Designing a minibinder against the ribonuclease VapC

A largely helical surface that mixes hydrophobic and charged side chains poses a double problem: a binder must shield the oily parts from water without burying charges that have no partner. This site on the ribonuclease VapC was such a surface, and the starting design was a 64-residue minibinder. All structures and outcomes here came from a structural model, so they are plausible predictions that no experiment has checked.

Target sequence: MILDTSFVEDVSRADEDALAKADALAETGTPERLSAMTLYELYWGVGYVDRSQAERDVVDSVLETKEIYPVTPEIARKAGRIAGTIASDGRPLDDPGDGIIGATGVVHDEPVLTRNVDHFERIPGLEIDSY

Starting binder sequence: MWVLLASMKDDKERREIFRRRIRYLVRKGELSPERAEELLNKEEVSEEDYREIDLIYAGFLARR

The predicted pose of the binder on its target:
């Protein structure tokens, strides 16, 4: 299961639906993984807000126990083709990171867990889970 | 760009997150109901109170 940035942020904020899903994943032993793109997005927010050390520690704690998938050349090429095709067909992806996170899910054959199903549903071959 | 953590600059939202974390920690057995009641009944939440809960919450997320 690849955790999208929205899920990590919702767990950080103690969102009840996100925490219930996190508890369910833990109970079933479902592997929780992140794209390195999610690290970029979260730490962009950390840098932008100039947060206290305790708040940075919460973000770091959510990330510390997760396996991180690198943005490999294969993932980057696939993400670029997917995002370019979607934009060519009409409306581009809303978030530049969605193509990379979605391509990570396609390459690893893992579902993406997200609050923003509409951000990922146009990515071919991607299984999506929500909460 | 996902910058949802930026919204925690709002004192009202920060205080709501504080309350949500407390309720969850009590449910998981990581904070005593007595300490939770004390914190939830405060009119003013201090920076030390926020830090206490943030650190307990961070520690639980790292262990689960």
């Amino acid at each position: 299961m690849i955790l999208d940035t929205s899920f990590v942020e919702d767990v950080s904020r103690a969102d009840e639906d996100a925490l219930a899903k996190a508890d369910a994943l833990a109970e079933t032993g479902t592997p929780e993984r992140l794209s390195a793109m999610t690290l970029y997005e979260l730490y962009w927010g950390v840098g932008y807000v100039d947060r206290s050390q305790a708040e940075r520690d919460v973000v770091d704690s959510v990330l510390e126990t997760k396996e991180i998938y690198p943005v490999t050349p294969e993932i980057a090429r696939k993400a670029g083709r997917i995002a370019g095709t979607i934009a060519s067909d009409g409306r581009p992806l809303d978030d530049p990171g969605d193509g990379i996170i979605g391509a990570t899910g396609v390459v690893h054959d893992e579902p993406v867990l997200t609050r923003n199903v509409d951000h990922f549903e146009r990515i071919p071959g991607l299984e999506i889970d929500s909460y | 760009m996902w910058v949802l953590l930026a919204s925690m600059k709002d004192d009202k939202e920060r205080r709501e997150i504080f309350r949500r974390r407390i309720r969850y920690l009590v449910r998981k057995g990581e904070l005593s109901p007595e300490r939770a009641e004390e914190l939830l009944n405060k009119e003013e939440v201090s920076e030390e109170d926020y830090r206490e809960i943030d650190l307990i919450y961070a520690g639980f997320l790292a262990r689960r």

Each candidate was made by mutating the running best, initially the starting design, and was compared with it.

The first candidate carried Lys9→Met, at a loop position with no steady hold on the target. Predicted binding was essentially unchanged. The methionine only grazed target Arg51 and Glu55, while binder Met8 lost its contact with target Arg51.

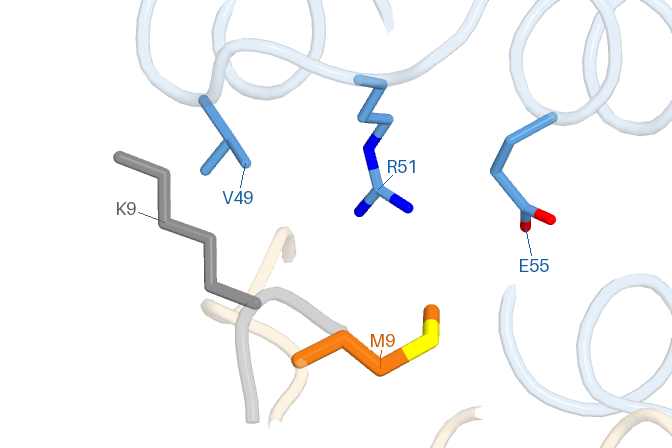
Lys9→Met near target Val49, Arg51 and Glu55, with the old side chain gray, the new one orange and target residues blue. Here and below, any dashes link polar atoms that lie close in one sampled model; a bond that most other predictions lack is treated as absent in the text.

Met1→Lys replaced the binder's first residue, which also lacked a regular partner. The calculation had no preference. Lysine formed salt bridges with target Asp4 and Asp98 and touched target Thr5, but exposed ion pairs may barely repay the cost of shedding water.

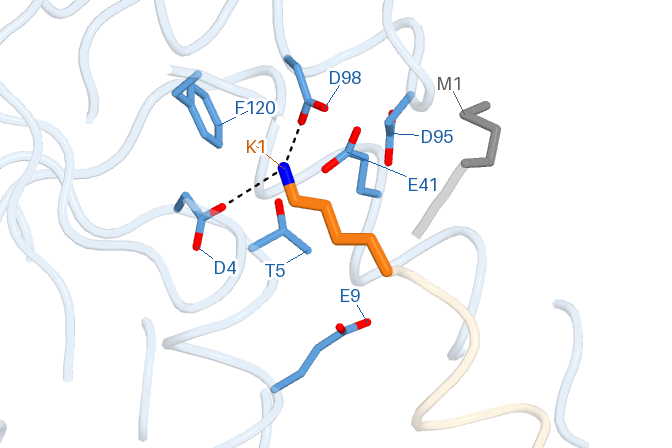
Met1→Lys near target Asp4, Thr5 and Asp98, with the old binder overlaid on the new pose.

Ile17→Val + Arg21→Asp altered the first helix, where Ile17 lay against target Arg13, and Arg21 touched target Val58 and hydrogen-bonded to the backbone of target Ser12. The predicted loss was large. The model could not place the binder reliably. Aspartate cannot donate arginine's hydrogen bond, though either mutation could have been responsible.

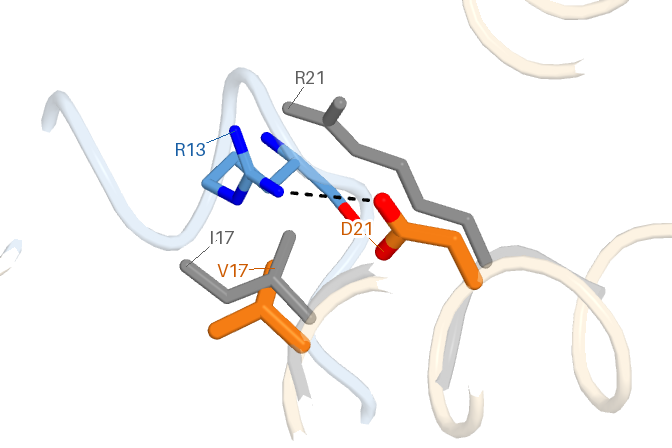
Ile17→Val + Arg21→Asp near target Arg13, with the old binder overlaid.

Met1→Val returned to the unengaged first residue. This candidate was about as likely to bind, by the model. Valine rested against target Glu41, apparently too modest a contact to matter.

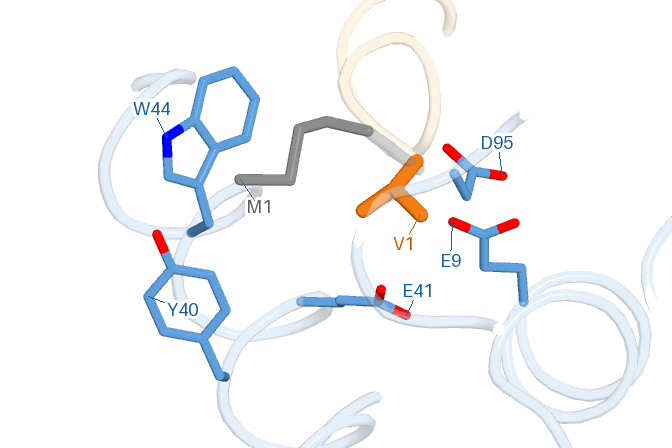
Met1→Val near target Glu9, Glu41 and Trp44.

In Ser7→Phe + Tyr57→Pro, the loop serine had no lasting contact, whereas the third-helix tyrosine touched target Ala14 and Val58 and hydrogen-bonded to the backbone of target Val11. The calculation strongly disfavored the pair, and no dependable pose emerged. Proline removes the ring and hydroxyl and tends to break helices, making it the likelier, though unproven, cause.

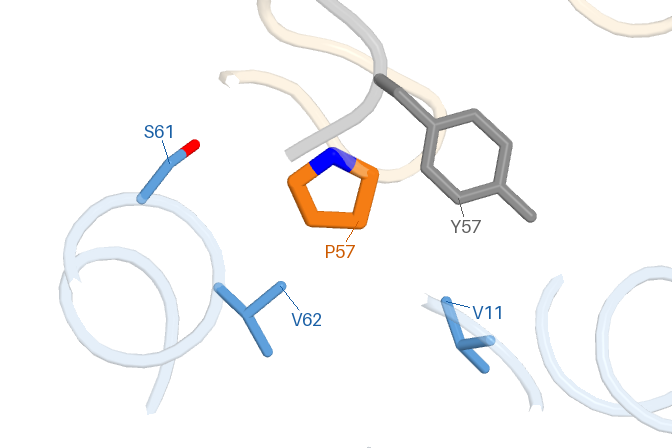
Tyr57→Pro near target Val11, Ser61 and Val62, with the old binder overlaid.

Trp2→Ala removed a ring that lay against target Thr5 and Glu41 and hydrogen-bonded to target Asp95. Predicted binding held level. Alanine merely brushed target Trp44, but binder Met8 picked up contacts with target Arg51 and Glu55, perhaps compensating.

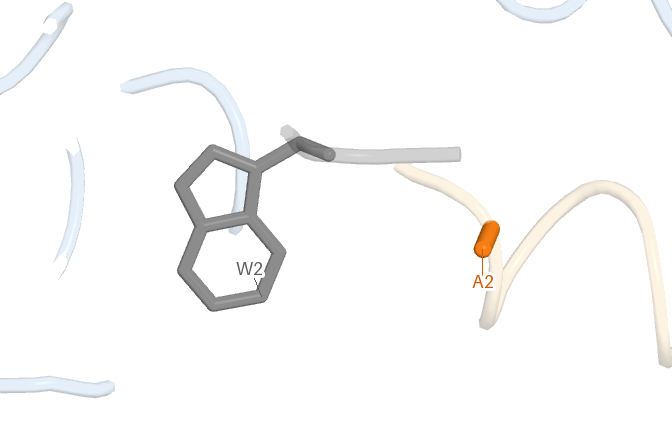
Trp2→Ala, with the old binder overlaid and no target residue close enough to draw.

Next came Arg14→Leu + Asp54→Glu. Arg14 scarcely reached target Glu55, while Asp54 touched target Ala54 and sat near the like charge of target Glu55. The pair was expected neither to help nor to hurt. Leucine skimmed target Arg51, and glutamate added contact with target Val58 but left the like charges close together.

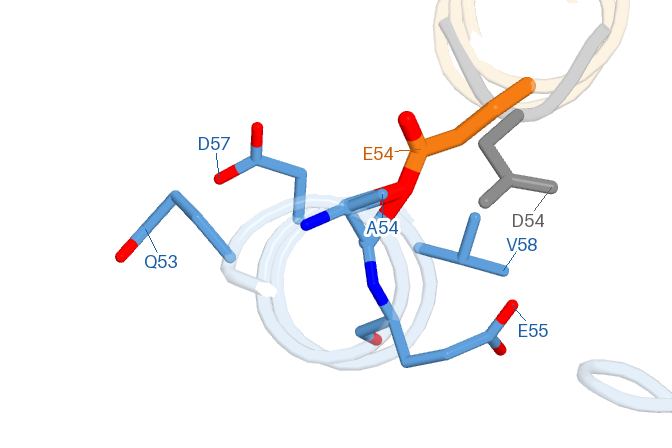
Asp54→Glu near target Ala54, Glu55 and Val58.

Arg23→Glu reversed a charge on the first helix, at a position with no steady target contact. It brought a predicted gain and became the running best. Glutamate found no partner either, but the pose shifted: binder Met1 now met target Gly45 and made a backbone hydrogen bond to target Glu9, and binder Trp2 reached target Val8. Binder Arg21 and Tyr57 let go of target Val58. The contacts did not explain how the reversal caused this.

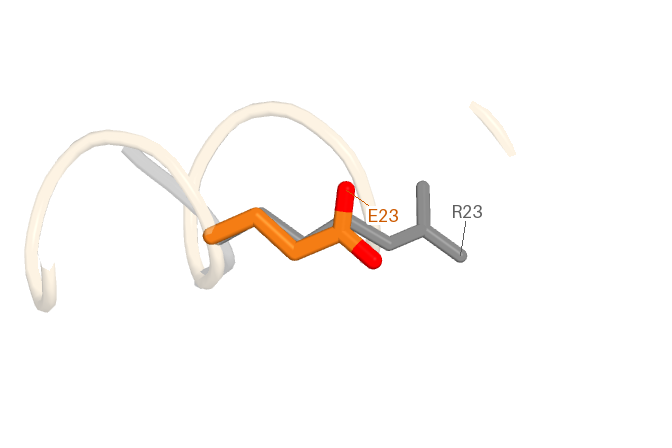
Arg23→Glu, with no target residue close enough to draw.

With Glu23 carried forward, Trp2→Ser + Arg64→Phe changed both ends of the binder. Trp2 now lay against target Val8, Ser12 and Val62, while Arg64 hydrogen-bonded to the backbone of target Ala22 and paired with target Glu32. Predicted binding was much weaker. In a shifted pose, serine hydrogen-bonded to target Glu9 and phenylalanine met target Val11, Ala22 and Lys66, probably a poor exchange for the lost ring packing and salt bridge.

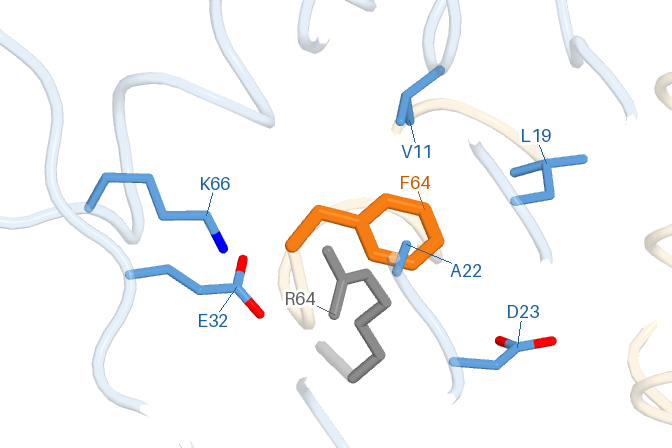
Arg64→Phe near target Val11, Ala22, Glu32 and Lys66, with the old binder overlaid.

Tyr24→Pro + Lys28→Arg changed the partners of target Asp23, which had a hydrogen bond from the tyrosine and a salt bridge with the lysine. The tyrosine also covered target Leu19. A large predicted loss followed. Arginine kept the bridge, but proline hardly reached the target and the pose moved, suggesting that the missing ring or a distorted helix was to blame.

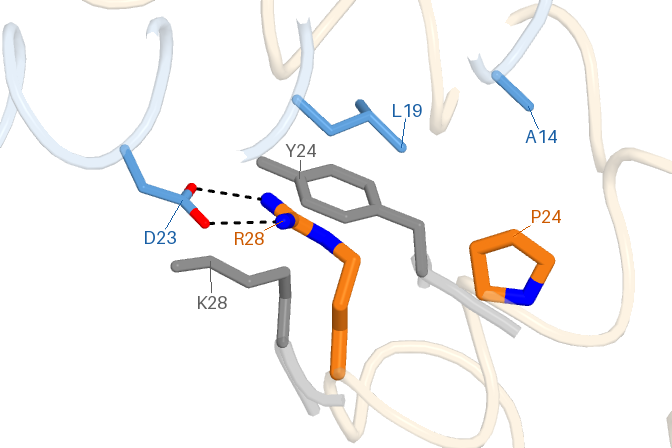
Tyr24→Pro + Lys28→Arg near target Ala14, Leu19 and Asp23.

Met1→Lys was tried again, now that the methionine engaged target Glu9 and Gly45. This time it was expected to hurt. Lysine formed salt bridges with target Glu41, Asp95 and Asp98, but the binder moved and its Trp2 left target Val8, Ser12 and Val62. A once harmless mutation apparently now had useful packing to disrupt.

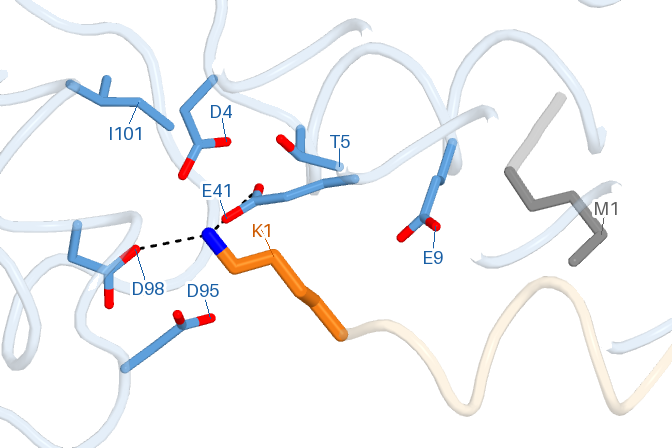
Met1→Lys near target Glu41, Asp95 and Asp98, with the old binder overlaid.

Ile17→Leu swapped the residue resting on target Arg13 for its isomer. The candidate was far less likely to bind, by the model. Leucine kept that contact, yet the pose shifted and binder Trp2 lost target Val8 and Val62. The precise shape of isoleucine may have helped to position the N-terminal loop.

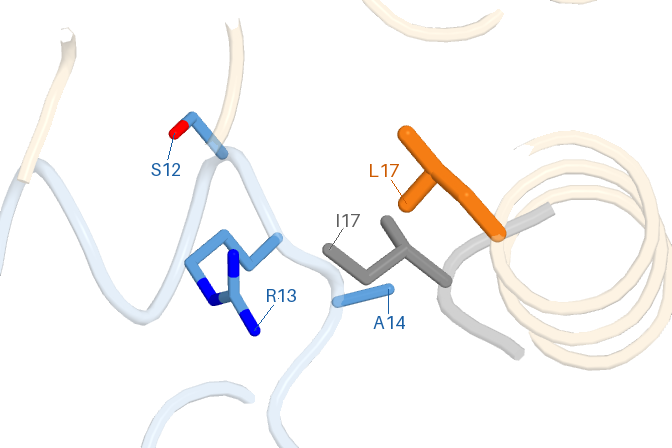
Ile17→Leu near target Ser12, Arg13 and Ala14.

Met1→Phe + Arg51→Tyr replaced the methionine at target Glu9 and Gly45 and a third-helix arginine touching target Ala54. The calculation disfavored it. Tyrosine kept the arginine's contact, and phenylalanine spread across target residues including Leu42, Val46 and Val59. However, binder Trp2 lost target Val8, Ser12 and Val62 as the pose moved, which may have outweighed the added packing.

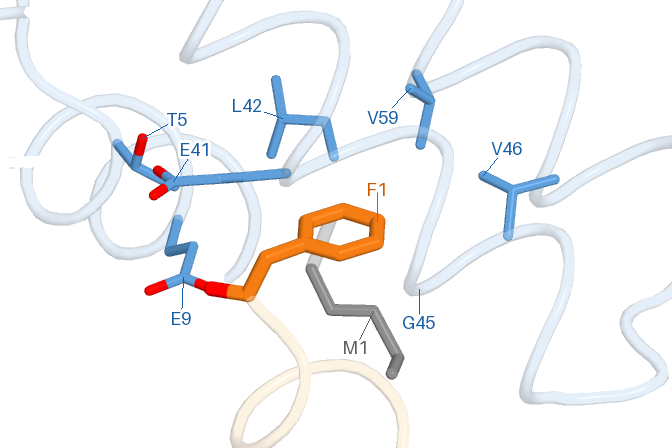
Met1→Phe near target Glu9, Leu42, Val46 and Val59.

Tyr24→Arg + Tyr57→Trp exchanged the tyrosine on target Leu19 and Asp23 and the one at target Val11, Ser12 and Ala14. Predicted binding fell sharply. Arginine formed a salt bridge with target Asp23, while tryptophan hydrogen-bonded to the target backbone at Ser12 instead of Val11. Tyrosine's geometry probably fitted better at one or both positions.

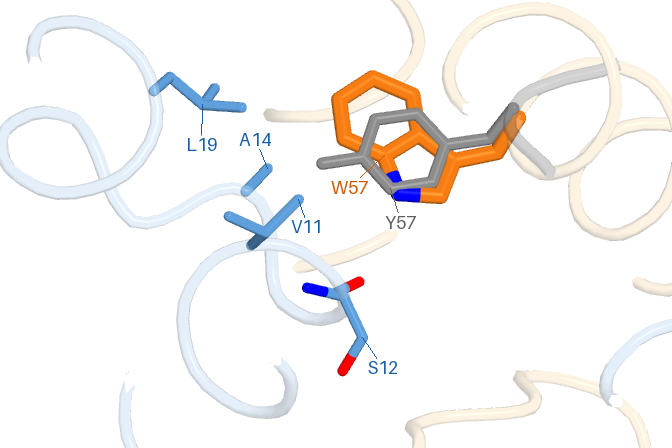
Tyr57→Trp near target Val11, Ser12, Ala14 and Leu19.

Ala6→Ser added a hydroxyl to a loop residue that by now had no consistent partner. The calculation favored it, and it joined Glu23 in the running best. Serine hydrogen-bonded to target Glu55, plausibly tethering the loop to that carboxylate with little added bulk.

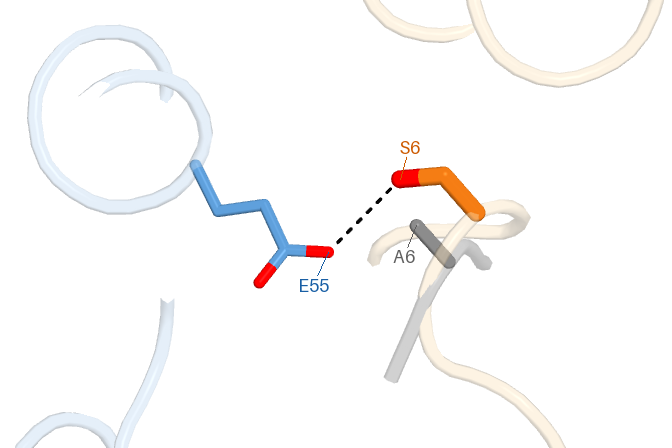
Ala6→Ser near target Glu55.

In Leu4→Trp + Ile17→Glu, the leucine had nestled among target Arg51, Glu55, Val58 and Val59, and the isoleucine against target Arg13. The pair was expected to hurt badly. Tryptophan kept the same neighbors, but glutamate barely reached target Arg13 despite its opposite charge, and binder Trp2 lost target Val8. Crowding at position 4, lost packing at 17, or both could explain it.

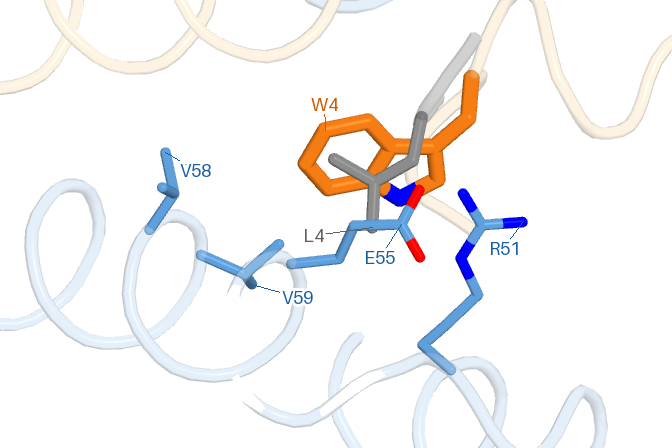
Leu4→Trp near target Arg51, Glu55, Val58 and Val59.

Trp2→Ser, now alone, removed the ring seated among target Val8, Ser12, Val59 and Val62, at a residue whose backbone hydrogen-bonded to target Arg51. The result was a large predicted loss. Serine held no stable contact, the pose shifted, and binder Met1 lost contacts too. Position 2, dispensable in the starting pose, seemed to have become an anchor.

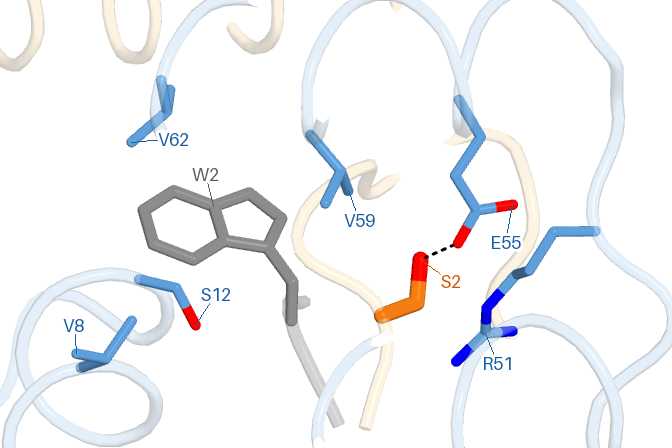
Trp2→Ser near target Val8, Ser12, Val59 and Val62, with the old binder overlaid.

Tyr24→His + Ala58→Val changed the tyrosine on target Leu19 and Asp23 and an alanine that only skimmed target Val58, Ser61 and Val62. Predicted binding was weaker. The new valine settled against target Val58 and Val62, and histidine kept target Leu19. The hydrogen bond to target Asp23 vanished, however, as did that from binder Ser6 to target Glu55, possibly costing more than the packing returned.

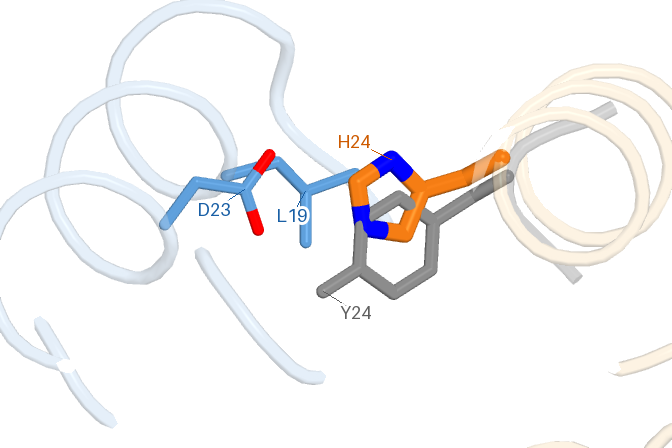
Tyr24→His near target Leu19 and Asp23.

Trp2→Phe + Asp11→Pro altered the ring among the target's valines and a first-helix residue with no steady contact. This candidate was more likely to bind, by the model, and became the running best. Phenylalanine kept the tryptophan's contacts, proline had no regular partner, and binder Leu61 gained target Val62. The smaller ring may have fitted better, or proline may have stiffened the start of the helix, but neither was tested alone.

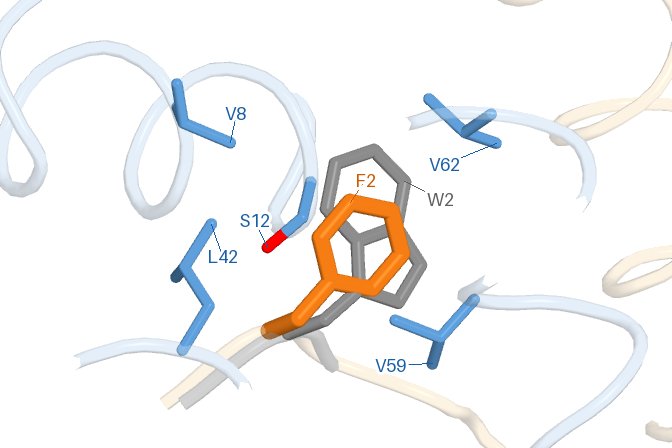
Trp2→Phe near target Val8, Ser12, Val59 and Val62.

That candidate was the overall best, combining Trp2→Phe + Ala6→Ser + Asp11→Pro + Arg23→Glu. Its predicted binding was far stronger than the starting design's, and its interface was modelled with confidence.

Final binder sequence: MFVLLSSMKDPKERREIFRRRIEYLVRKGELSPERAEELLNKEEVSEEDYREIDLIYAGFLARR

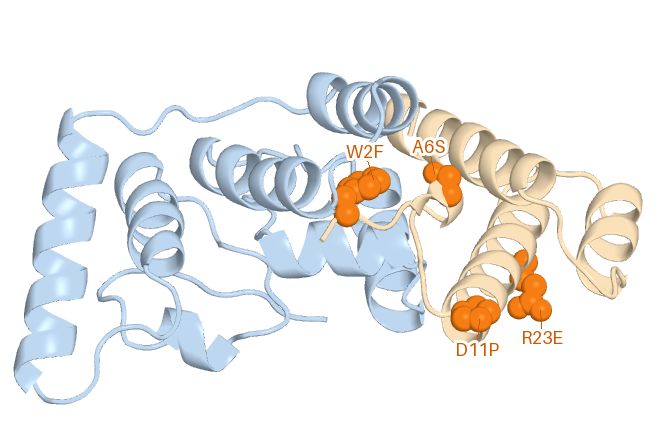
The final complex, with the target pale blue, the binder pale orange and side chains that differ from the start as orange spheres.

For this target, the predictions favored an anchored N-terminal loop: Met1 against target Gly45, Tyr48 and Val49, an aromatic ring at position 2 among target Val8, Val59 and Val62, Leu4 beside target Val58, and a small hydrogen-bond donor at position 6 for target Glu55. On the binder's helices, they favored isoleucine at 17 against target Arg13, tyrosine at 24 and positive charges at 27 and 28 around target Asp23, and keeping Arg21 and Tyr57 as donors to the target backbone. Binder Leu61 and Arg64 added hydrophobic packing and a salt bridge, and glutamate was preferred at 23 despite making no steady contact. The calculation disfavored candidates that put proline in place of the helical tyrosines, and those that pulled the position 2 ring away from the target's valines, even when they offered new salt bridges or broader packing in return.